Q: A leucine on a target loop sits among several binder side chains at this site. The target is a diguanylate cyclase from Alteromonadales, possibly just one domain: MMPKSSNLLQTEESAYLNRVFTDIDQTLMLVGTSQSTQNLSVTFEKTFNVVTASNTQDIFKALGSENIDLILVDTAGDNELWIESLRYIRSSSLLNLIPVIVLSEKNSVYEQLTALELGALDCLLKPVNPFLLTAKISNYMKLMKNVRELELVSSTDGLTGLANKMQLDTTLLSEWHRMRRSKRPLCALMIDVDHFKLFNDAYGHLEGDECLKSVAEVIKHVTGRDSDFAARFGGEEFVILLPCTEKSGAEKIAQTLLTKIVALKIPSASKQHKFLSVSIGVSSCQPHDIDAQGIEPSWLLEEADKNMYKAKQNGRNQYCL

The starting minibinder is: MTREELNQAYIAEYKALQRGHRREIRRLVDEGAPYEDFEDAADYFNQLQKEAKQRYQRALAAL

The predicted pose of the binder on its target:
């Protein structure tokens, strides 16, 4: 005699297949070492395909076996695991779009700031309502599914063909961690076209656009090594990243840029200069030496920006470091 | 090709690189590889993604 549960399963199976099939396409990696992590796993398994990880090897196993849609980190217990996990994910251009949410038992400003600086989308204090948390995770997964493709195609500057600021931010993070591991220097150049507003006022925005294209072509020419990276930062600003490059090598590139851009012989709108020029800020660091002090990769661009402003104040058409 | 066709081709290439990276991670797990090998794999696939992006950027600039 067939048990009544077989008939119940057929009726609910249709409803469950509609819900479970949709939810099973959504994979959640749950990182943690505590009982509260296990309790969360039981709750989330009703809605998502859940993969748990309690050590670094588990994290790699999950990353190699599943297409992860969101990572939820429970920091209860051993905090070292989630920091290492976030650094690895952030350093990969193929994984860094996976949204991360951190759950903290402590109202610790340090823990919350660390999570956000490592790129967590959100940091939540326990206790949390598990139904509300499930709904929030589901909403983030839906939102990020559509946003990921938009971010991929939005990473190129349409005028110059250089990378845009978003791609620069991603590349800076990956190169910073790579240079930290290899104990090699990293340099940046921040480049601004001198008197560009005056140029546009004098010659029109179409000529301004051609000017920016010409500057970008010089930048591409000077950054010919496969490891070099160039981006349009915004407006009339450009950035070059130079991994495995000492300060003196970055200075040589800066001087070459100054010379080659003036050699374009584009008329300047400024009475102070005959030809269009740029002002350049150079920054250099050893990421291995300063990463342990909590200094973020963004510091490299911030220092280059300060030095570029100094170059402008010193009369433009020069670099500062 | 249109901008939309280039975008879709690039998105497809990005997803193929993701699958390749996942397979390499799985291989390293199966071998019991040290953590450094996972970082080297990430560096390798980061370079492949950079090259794919550069091809895409050049194709966009040619429109």
């Amino acid at each position: 005699m067939m048990p009544k549960s077989s008939n119940l399963l057929q009726t609910e199976e249709s409803a469950y297949l509609n819900r479970v099939f949709t939810d099973i396409d959504q994979t959640l990696m749950l990182v943690g070492t505590s009982q509260s992590t296990q309790n969360l796993s039981v709750t989330f398994e009703k809605t998502f395909n859940v993969v748990t990880a309690s050590n670094t090897q588990d994290i790699f196993k999950a990353l190699g076996s599943e297409n992860i849609d969101l990572i939820l980190v429970d920091t209860a217990g051993d905090n070292e695991l989630w920091i290492e996990s976030l650094r690895y994910i952030r350093s990969s251009s193929l994984l860094n779009l996976i949204p991360v949410i951190v759950l903290s038992e402590k109202n610790s400003v340090y823990e919350q700031l660390t999570a956000l600086e490592l790129g967590a989308l959100d940091c939540l204090l326990k206790p949390v309502n598990p139904f509300l948390l499930t709904a929030k995770i589901s909403n983030y997964m839906k939102l990020m599914k559509n946003v990921r493709e938009l971010e991929l195609v939005s990473s190129t500057d349409g005028l110059t063909g250089l990378a845009n600021k978003m791609q620069l931010d991603t590349t800076l993070l990956s190169e910073w961690h790579r240079m930290r591991r290899s104990k090699r220097p990293l340099c940046a150049l921040m480049i601004d076209v001198d008197h560009f507003k005056l140029f546009n006022d004098a010659y029109g925005h179409l000529e301004g656009d051609e000017c920016l294209k010409s500057v970008a072509e010089v930048i591409k020419h000077v950054t010919g090594r496969d490891s070099d990276f160039a981006a349009r930062f915004g407006g009339e600003e450009f950035v070059i990243l130079l991994p495995c490059t000492e300060k003196s090598g970055a200075e040589k590139i800066a001087q070459t840029l100054l010379t080659k851009i003036v050699a374009l012989k584009i008329p300047s709108a400024s009475k102070q200069h005959k030809f269009l020029s740029v002002s350049i800020g150079v920054s250099s660091c050893q990421p291995h030496d300063i990463d342990a002090q909590g200094i973020e990769p963004s510091w490299l661009l911030e220092e280059a920006d300060k030095n570029m402003y100094k170059a402008k104040q010193n009369g433009r058409n020069q670099y500062c470091l | 090709m249109t901008r939309e066709e280039l975008n879709q081709a690039y998105i497809a290439e990005y997803k193929a690189l993701q699958r390749g990276h996942r397979r390499e991670i799985r291989r390293l797990v199966d071998e019991g590889a040290p953590y450094e090998d996972f970082e080297d794999a990430a560096d390798y696939f980061n370079q492949l993604q950079k090259e794919a992006k550069q091809r895409y950027q050049r194709a966009l600039a040619a429109l």

How do they meet?

A: The binder's two helices gather around that leucine, target Leu94. They also reach target Phe60 and Tyr88 on one side and Leu152 on the other. Every structure and change in binding here is a prediction, not a measurement. Substitutions are always in the binder, and the residues they touch are the target's.

Q: What happens with Val29→Phe + Phe38→Pro + Gln57→Asn? Val29 rests on Phe60 and Lys61, Phe38 contacts Phe60 and Tyr88, and Gln57 hydrogen-bonds to Thr156.

A: The modelled interface deteriorates sharply, leaving no reliable placement. Proline is a plausible culprit, since it removes an aromatic ring and disrupts helices, but it is not tested alone.

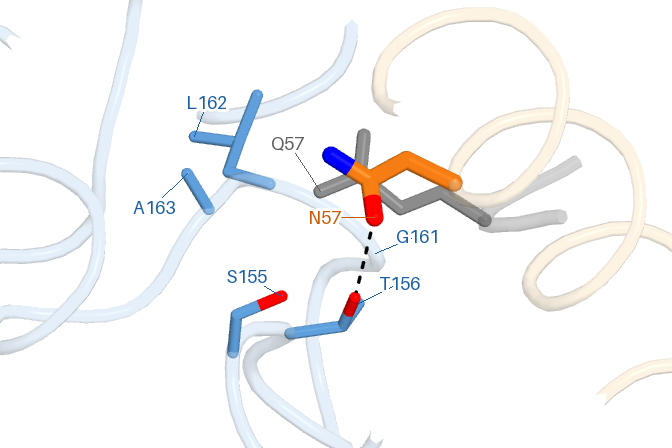
Gln57→Asn near target Ser155, Thr156 and Ala163, with the old side chain gray, the new one orange and target residues blue. Here and below, any dashes link polar atoms that lie close in one sampled model; the discussion ignores those that don't recur across predictions.

Q: And Asn7→Phe + Glu39→Gln + Lys53→Asn? Asn7 touches Val153, Glu39 pairs with Arg181, and Lys53 hydrogen-bonds to Ser155 and the Leu152 backbone.

A: This mutant's modelled interface deteriorates greatly. Phe7 still meets Val153, but neutral Gln39 loses the salt bridge and shorter Asn53 only grazes Thr156. The binder shifts, parting its Lys15 from target Glu149. Lost polar anchors probably contribute.

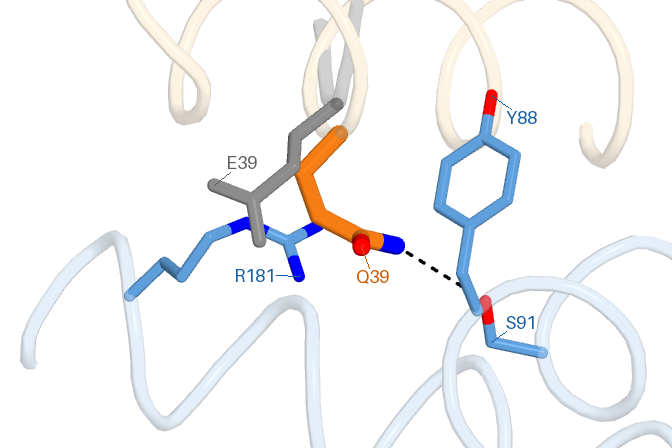
Glu39→Gln with target Tyr88, Ser91 and Arg181.

Q: What about Asn7→Ala alone, beside Val153?

A: The modelled interface deteriorates. Alanine still touches Val153, so the contacts offer no clear explanation.

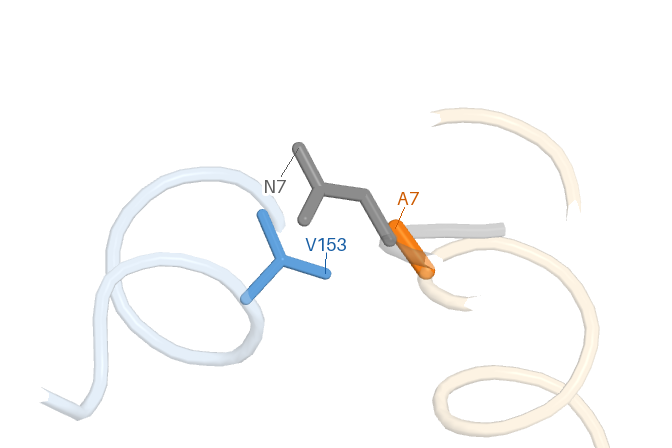
Asn7→Ala beside target Val153.

Q: Asp43 lies against Arg178 and forms a salt bridge with Arg181. What does Asp43→Tyr do?

A: The modelled interface holds steady. Tyrosine keeps the Arg178 contact without the bridge, suggesting that this charge pair is dispensable.

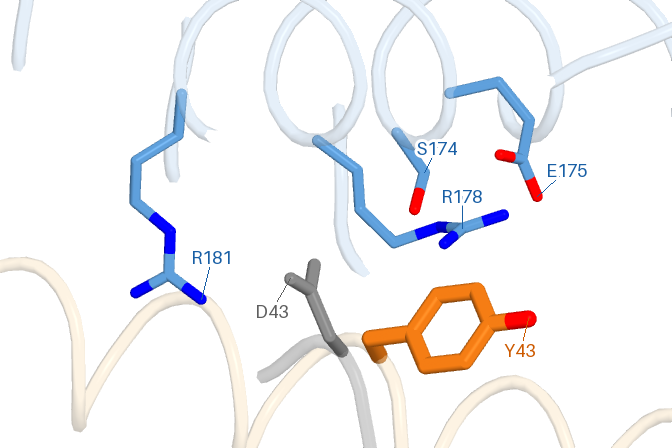
Asp43→Tyr near target Arg178 and Arg181.

Q: Leu17, in the first helix, leans on Leu94. How does Leu17→Ala fare?

A: The modelled interface deteriorates severely, and the binder's position becomes uncertain. A methyl group probably covers too little of the greasy target leucine.

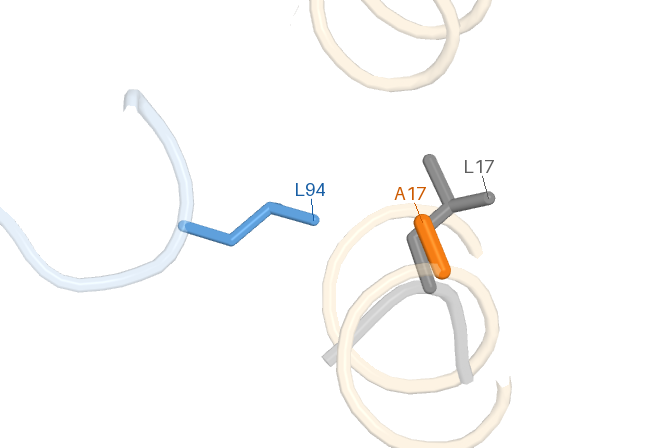
Leu17→Ala by target Leu94, with the mutant superimposed on the earlier pose.

Q: Consider Gln18→Arg + Lys50→Leu + Leu60→Tyr. Gln18 touches Leu94 and hydrogen-bonds to its backbone, Lys50 bonds to the Asp226 and Ser227 backbone, and binder Leu60 has no regular partner.

A: Little changes in the modelled interface's quality. Arg18 bonds to Asn67 and the Ile68 backbone and touches Ile98, but approaches positively charged Arg148. Leu50 finds Phe229, Tyr60 brushes Thr156, and binder Tyr14 loses its bond to Ser93. Gains and losses may cancel.

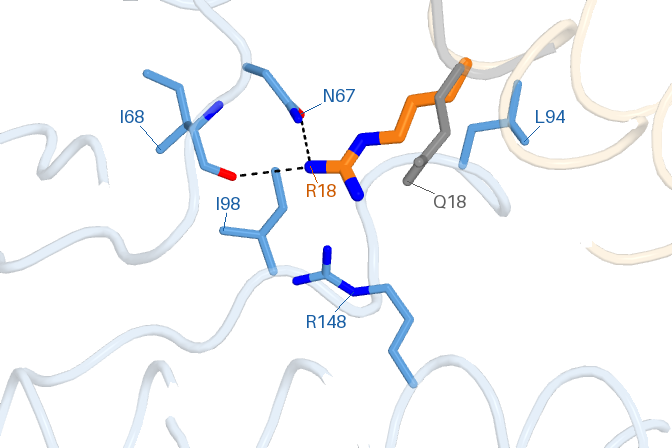
Gln18→Arg among target Asn67, Ile68, Leu94, Ile98 and Arg148.

Q: Tyr14 spans Leu94 and Leu152 and hydrogen-bonds to the Ser93 backbone. What follows from Tyr14→Ile?

A: The modelled interface deteriorates. Isoleucine retains only Leu152, apparently lacking the ring's reach to the loop.

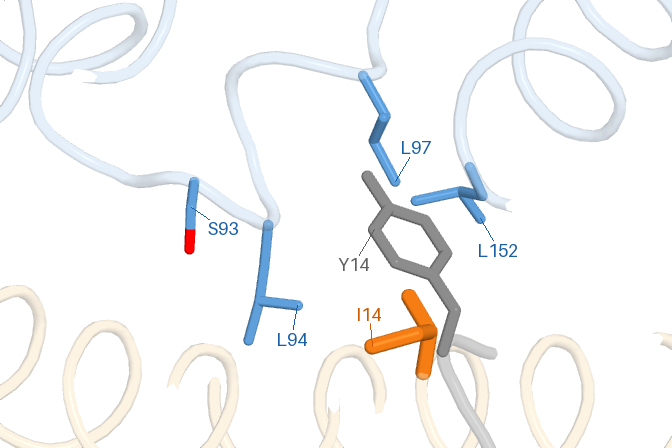
Tyr14→Ile with target Ser93, Leu94 and Leu152.

Q: How about Arg22→Lys + Gln49→Ser + Gln57→Leu? Arg22 lies along Gly64, Glu66 and Asn67, Gln49 touches Leu94, and Gln57 bonds to Thr156.

A: The modelled interface stays about level. Lys22 preserves arginine's bond to the Glu66 backbone, Ser49 keeps Leu94 and bonds to Ser93, and Leu57 moves to Ala163. These new contacts may offset the lost ones.

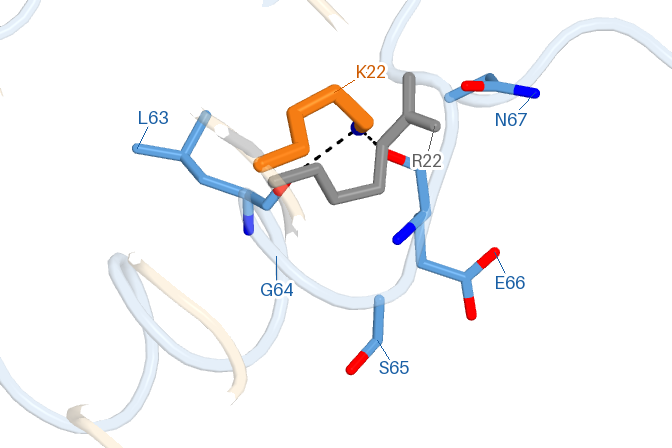
Arg22→Lys beside target Gly64, Glu66 and Asn67.

Q: What of Gln18→Met, where the amide bonds to the Leu94 backbone?

A: Here the modelled interface deteriorates. Methionine touches Leu94 but cannot donate that hydrogen bond. Since arginine finds other polar partners in a tolerated mutant, this position seems to favor a donor.

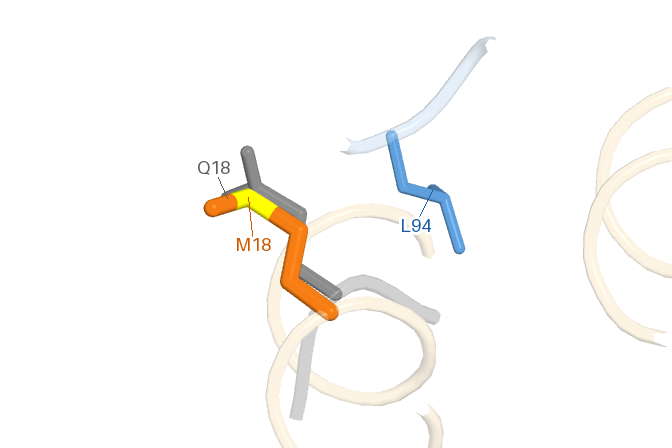
Gln18→Met beside target Leu94.

Q: And Tyr14→Phe + Leu17→Ser + Phe38→Tyr? The first two touch Leu94, while Phe38 sits against Phe60 and Tyr88.

A: Together they make the modelled interface deteriorate. Phe14 contacts Ser93, Leu94, Leu97 and Leu152 but has no hydroxyl to bond with, and Tyr38 keeps the old contacts. Ser17 still touches Leu94, though a small polar residue may cover it poorly. The causes cannot be separated.

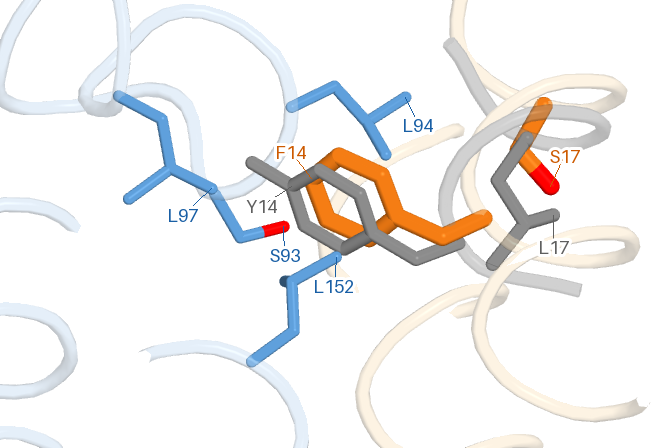
Tyr14→Phe + Leu17→Ser around target Ser93, Leu94, Leu97 and Leu152.

Q: Take Gln18→Val + Arg22→Leu + Lys53→Gly. These residues bond to the backbones of Leu94, Glu66 and Leu152, respectively.

A: The modelled interface deteriorates drastically, with no trustworthy pose. None of the new side chains can donate a hydrogen bond, and glycine may also loosen the helix.

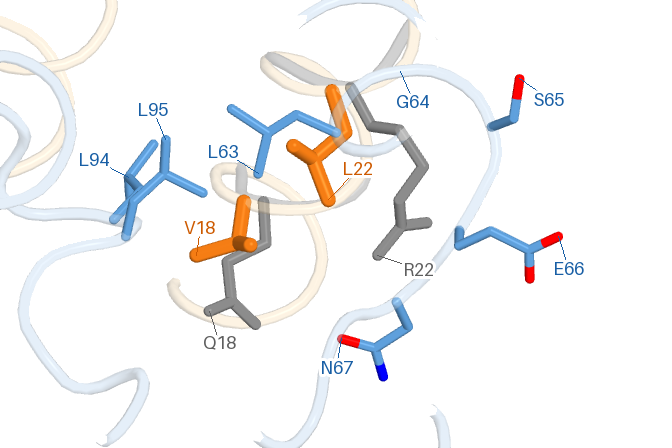
Arg22→Leu + Gln18→Val near target Glu66, Asn67 and Leu94, with the mutant overlaid on the earlier pose.

Q: What about Tyr14→Gly + Phe45→Tyr + Asn46→Ser? Tyr14 and Phe45 flank Leu94, and Asn46 bonds to Ser91 and Ser93.

A: A steep deterioration of the modelled interface follows, and no convincing arrangement emerges. Losing Tyr14's ring and shortening Asn46 could both loosen the hold on the loop, though neither is isolated here.

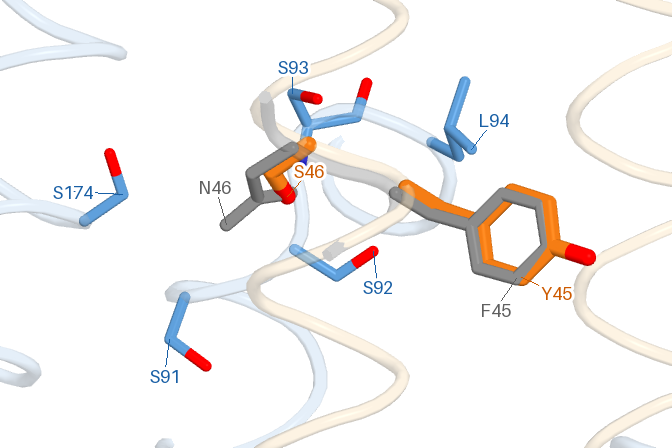
Asn46→Ser + Phe45→Tyr by target Ser91 through Leu94, with the mutant placed in the earlier pose.

Q: Arg26 touches Gly64. How does Arg26→Tyr turn out?

A: The modelled interface deteriorates. Tyrosine keeps Gly64, while binder Arg22 slips off Glu66. That slip also occurs in other mutants, so the cause remains unclear.

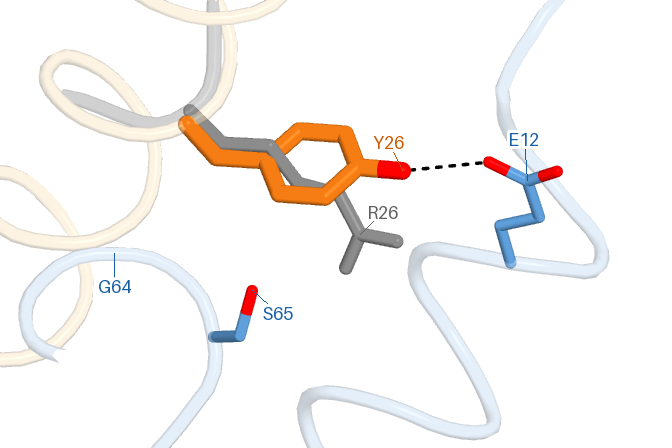
Arg26→Tyr near target Glu12, Gly64 and Ser65, with the old binder laid onto the new pose.

Q: And Val29→Tyr, against Phe60 and Lys61?

A: The modelled interface is neither better nor worse. Tyrosine keeps Lys61 and trades Phe60 for target Gln57. A ring evidently fits, which suggests that bulk here does not explain the earlier proline-containing mutant.

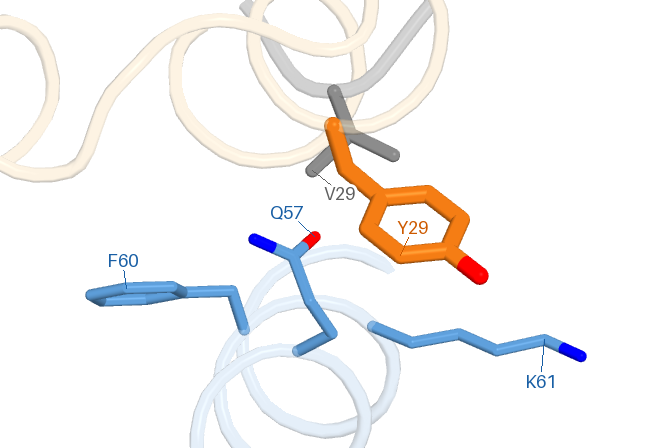
Val29→Tyr with target Gln57, Phe60 and Lys61.

Q: Ala41, in the second helix, has no lasting target contact. What does Ala41→Leu do?

A: The modelled interface improves, and this becomes the working design, replacing the starting sequence. Leucine has no lasting target contact either, but binder Gln49 now touches Ser93. Better packing within the binder is one possibility, though the contacts do not establish it.

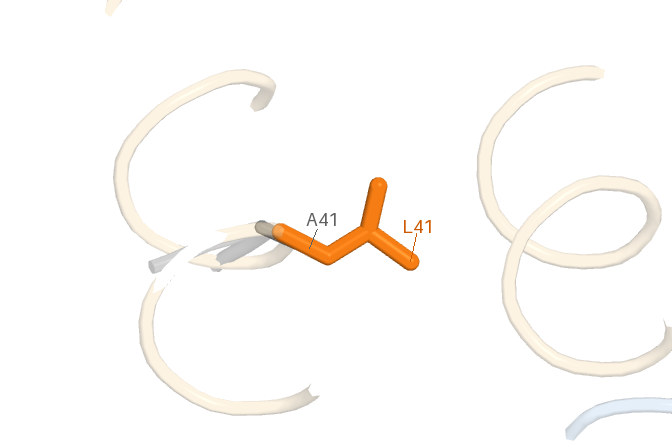
Ala41→Leu, with no target residue close enough to draw.

Q: On that working design, what about Ala42→Lys, where alanine touches Tyr88?

A: The modelled interface improves, so Lys42 joins Leu41 in the working design. Lysine lies along Tyr88, Ser91 and Ser92 and hydrogen-bonds to Ser91. Binder Glu36 and Asp40 also engage Arg181. A long chain with a polar tip seems suited to crossing the ring and reaching the serines.

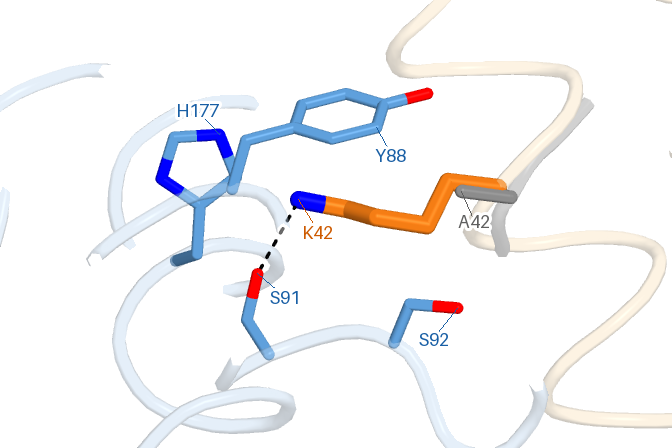
Ala42→Lys among target Tyr88, Ser91, Ser92 and His177.

Q: And Tyr10→Trp + His21→Phe + Gln49→Tyr? Tyr10 touches Leu152, His21 meets Leu94 and Leu95, and Gln49 contacts Ser93 and Leu94.

A: With these the modelled interface improves, and all are kept. Trp10 rests on Leu152 and bonds to its backbone, Phe21 covers both loop leucines, and Tyr49 touches Ser93. Binder Tyr14 loses its Ser93 bond, so that bond appears optional. The indole's donor and the greasier Phe21 may help, but neither can be credited alone.

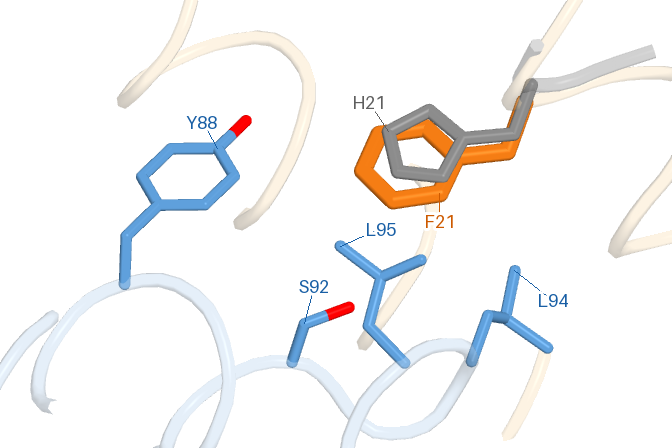
His21→Phe with target Tyr88, Ser92, Leu94 and Leu95.

Q: Which design is best overall?

A: The one carrying Tyr10→Trp + His21→Phe + Ala41→Leu + Ala42→Lys + Gln49→Tyr. Its modelled interface is confidently placed and greatly improved over the start. Its sequence is: MTREELNQAWIAEYKALQRGFRREIRRLVDEGAPYEDFEDLKDYFNQLYKEAKQRYQRALAAL

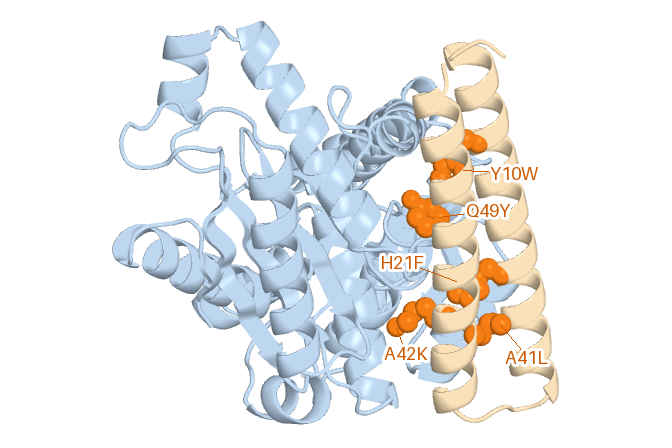
The final complex, with the target pale blue, the binder pale orange and the changed side chains as orange spheres.

Q: What does this target want from a binder?

A: The predictions favor a hydrophobic collar around target Leu94, formed by binder Tyr14, Leu17, Phe21 and Phe45, with the clearest evidence for reach at 14 and bulk at 17. Binder Ile25 and Phe38 cover target Phe60, and Trp10 covers Leu152.

Around that core they favor hydrogen-bond donors, notably Gln18 for the Leu94 backbone and Lys42 for Ser91, along with leucine at 41 just off the interface. Keeping binder Arg22, Asn46, Lys53 and acidic residues facing target Arg181 looks prudent, though the evidence is less direct and Asp43 is replaceable.

They disfavor shrinking positions 14 or 17, making 18 nonpolar, and placing alanine at 7 or tyrosine at 26. Proline and glycine in the helices also look risky, although they appear only in combined mutants.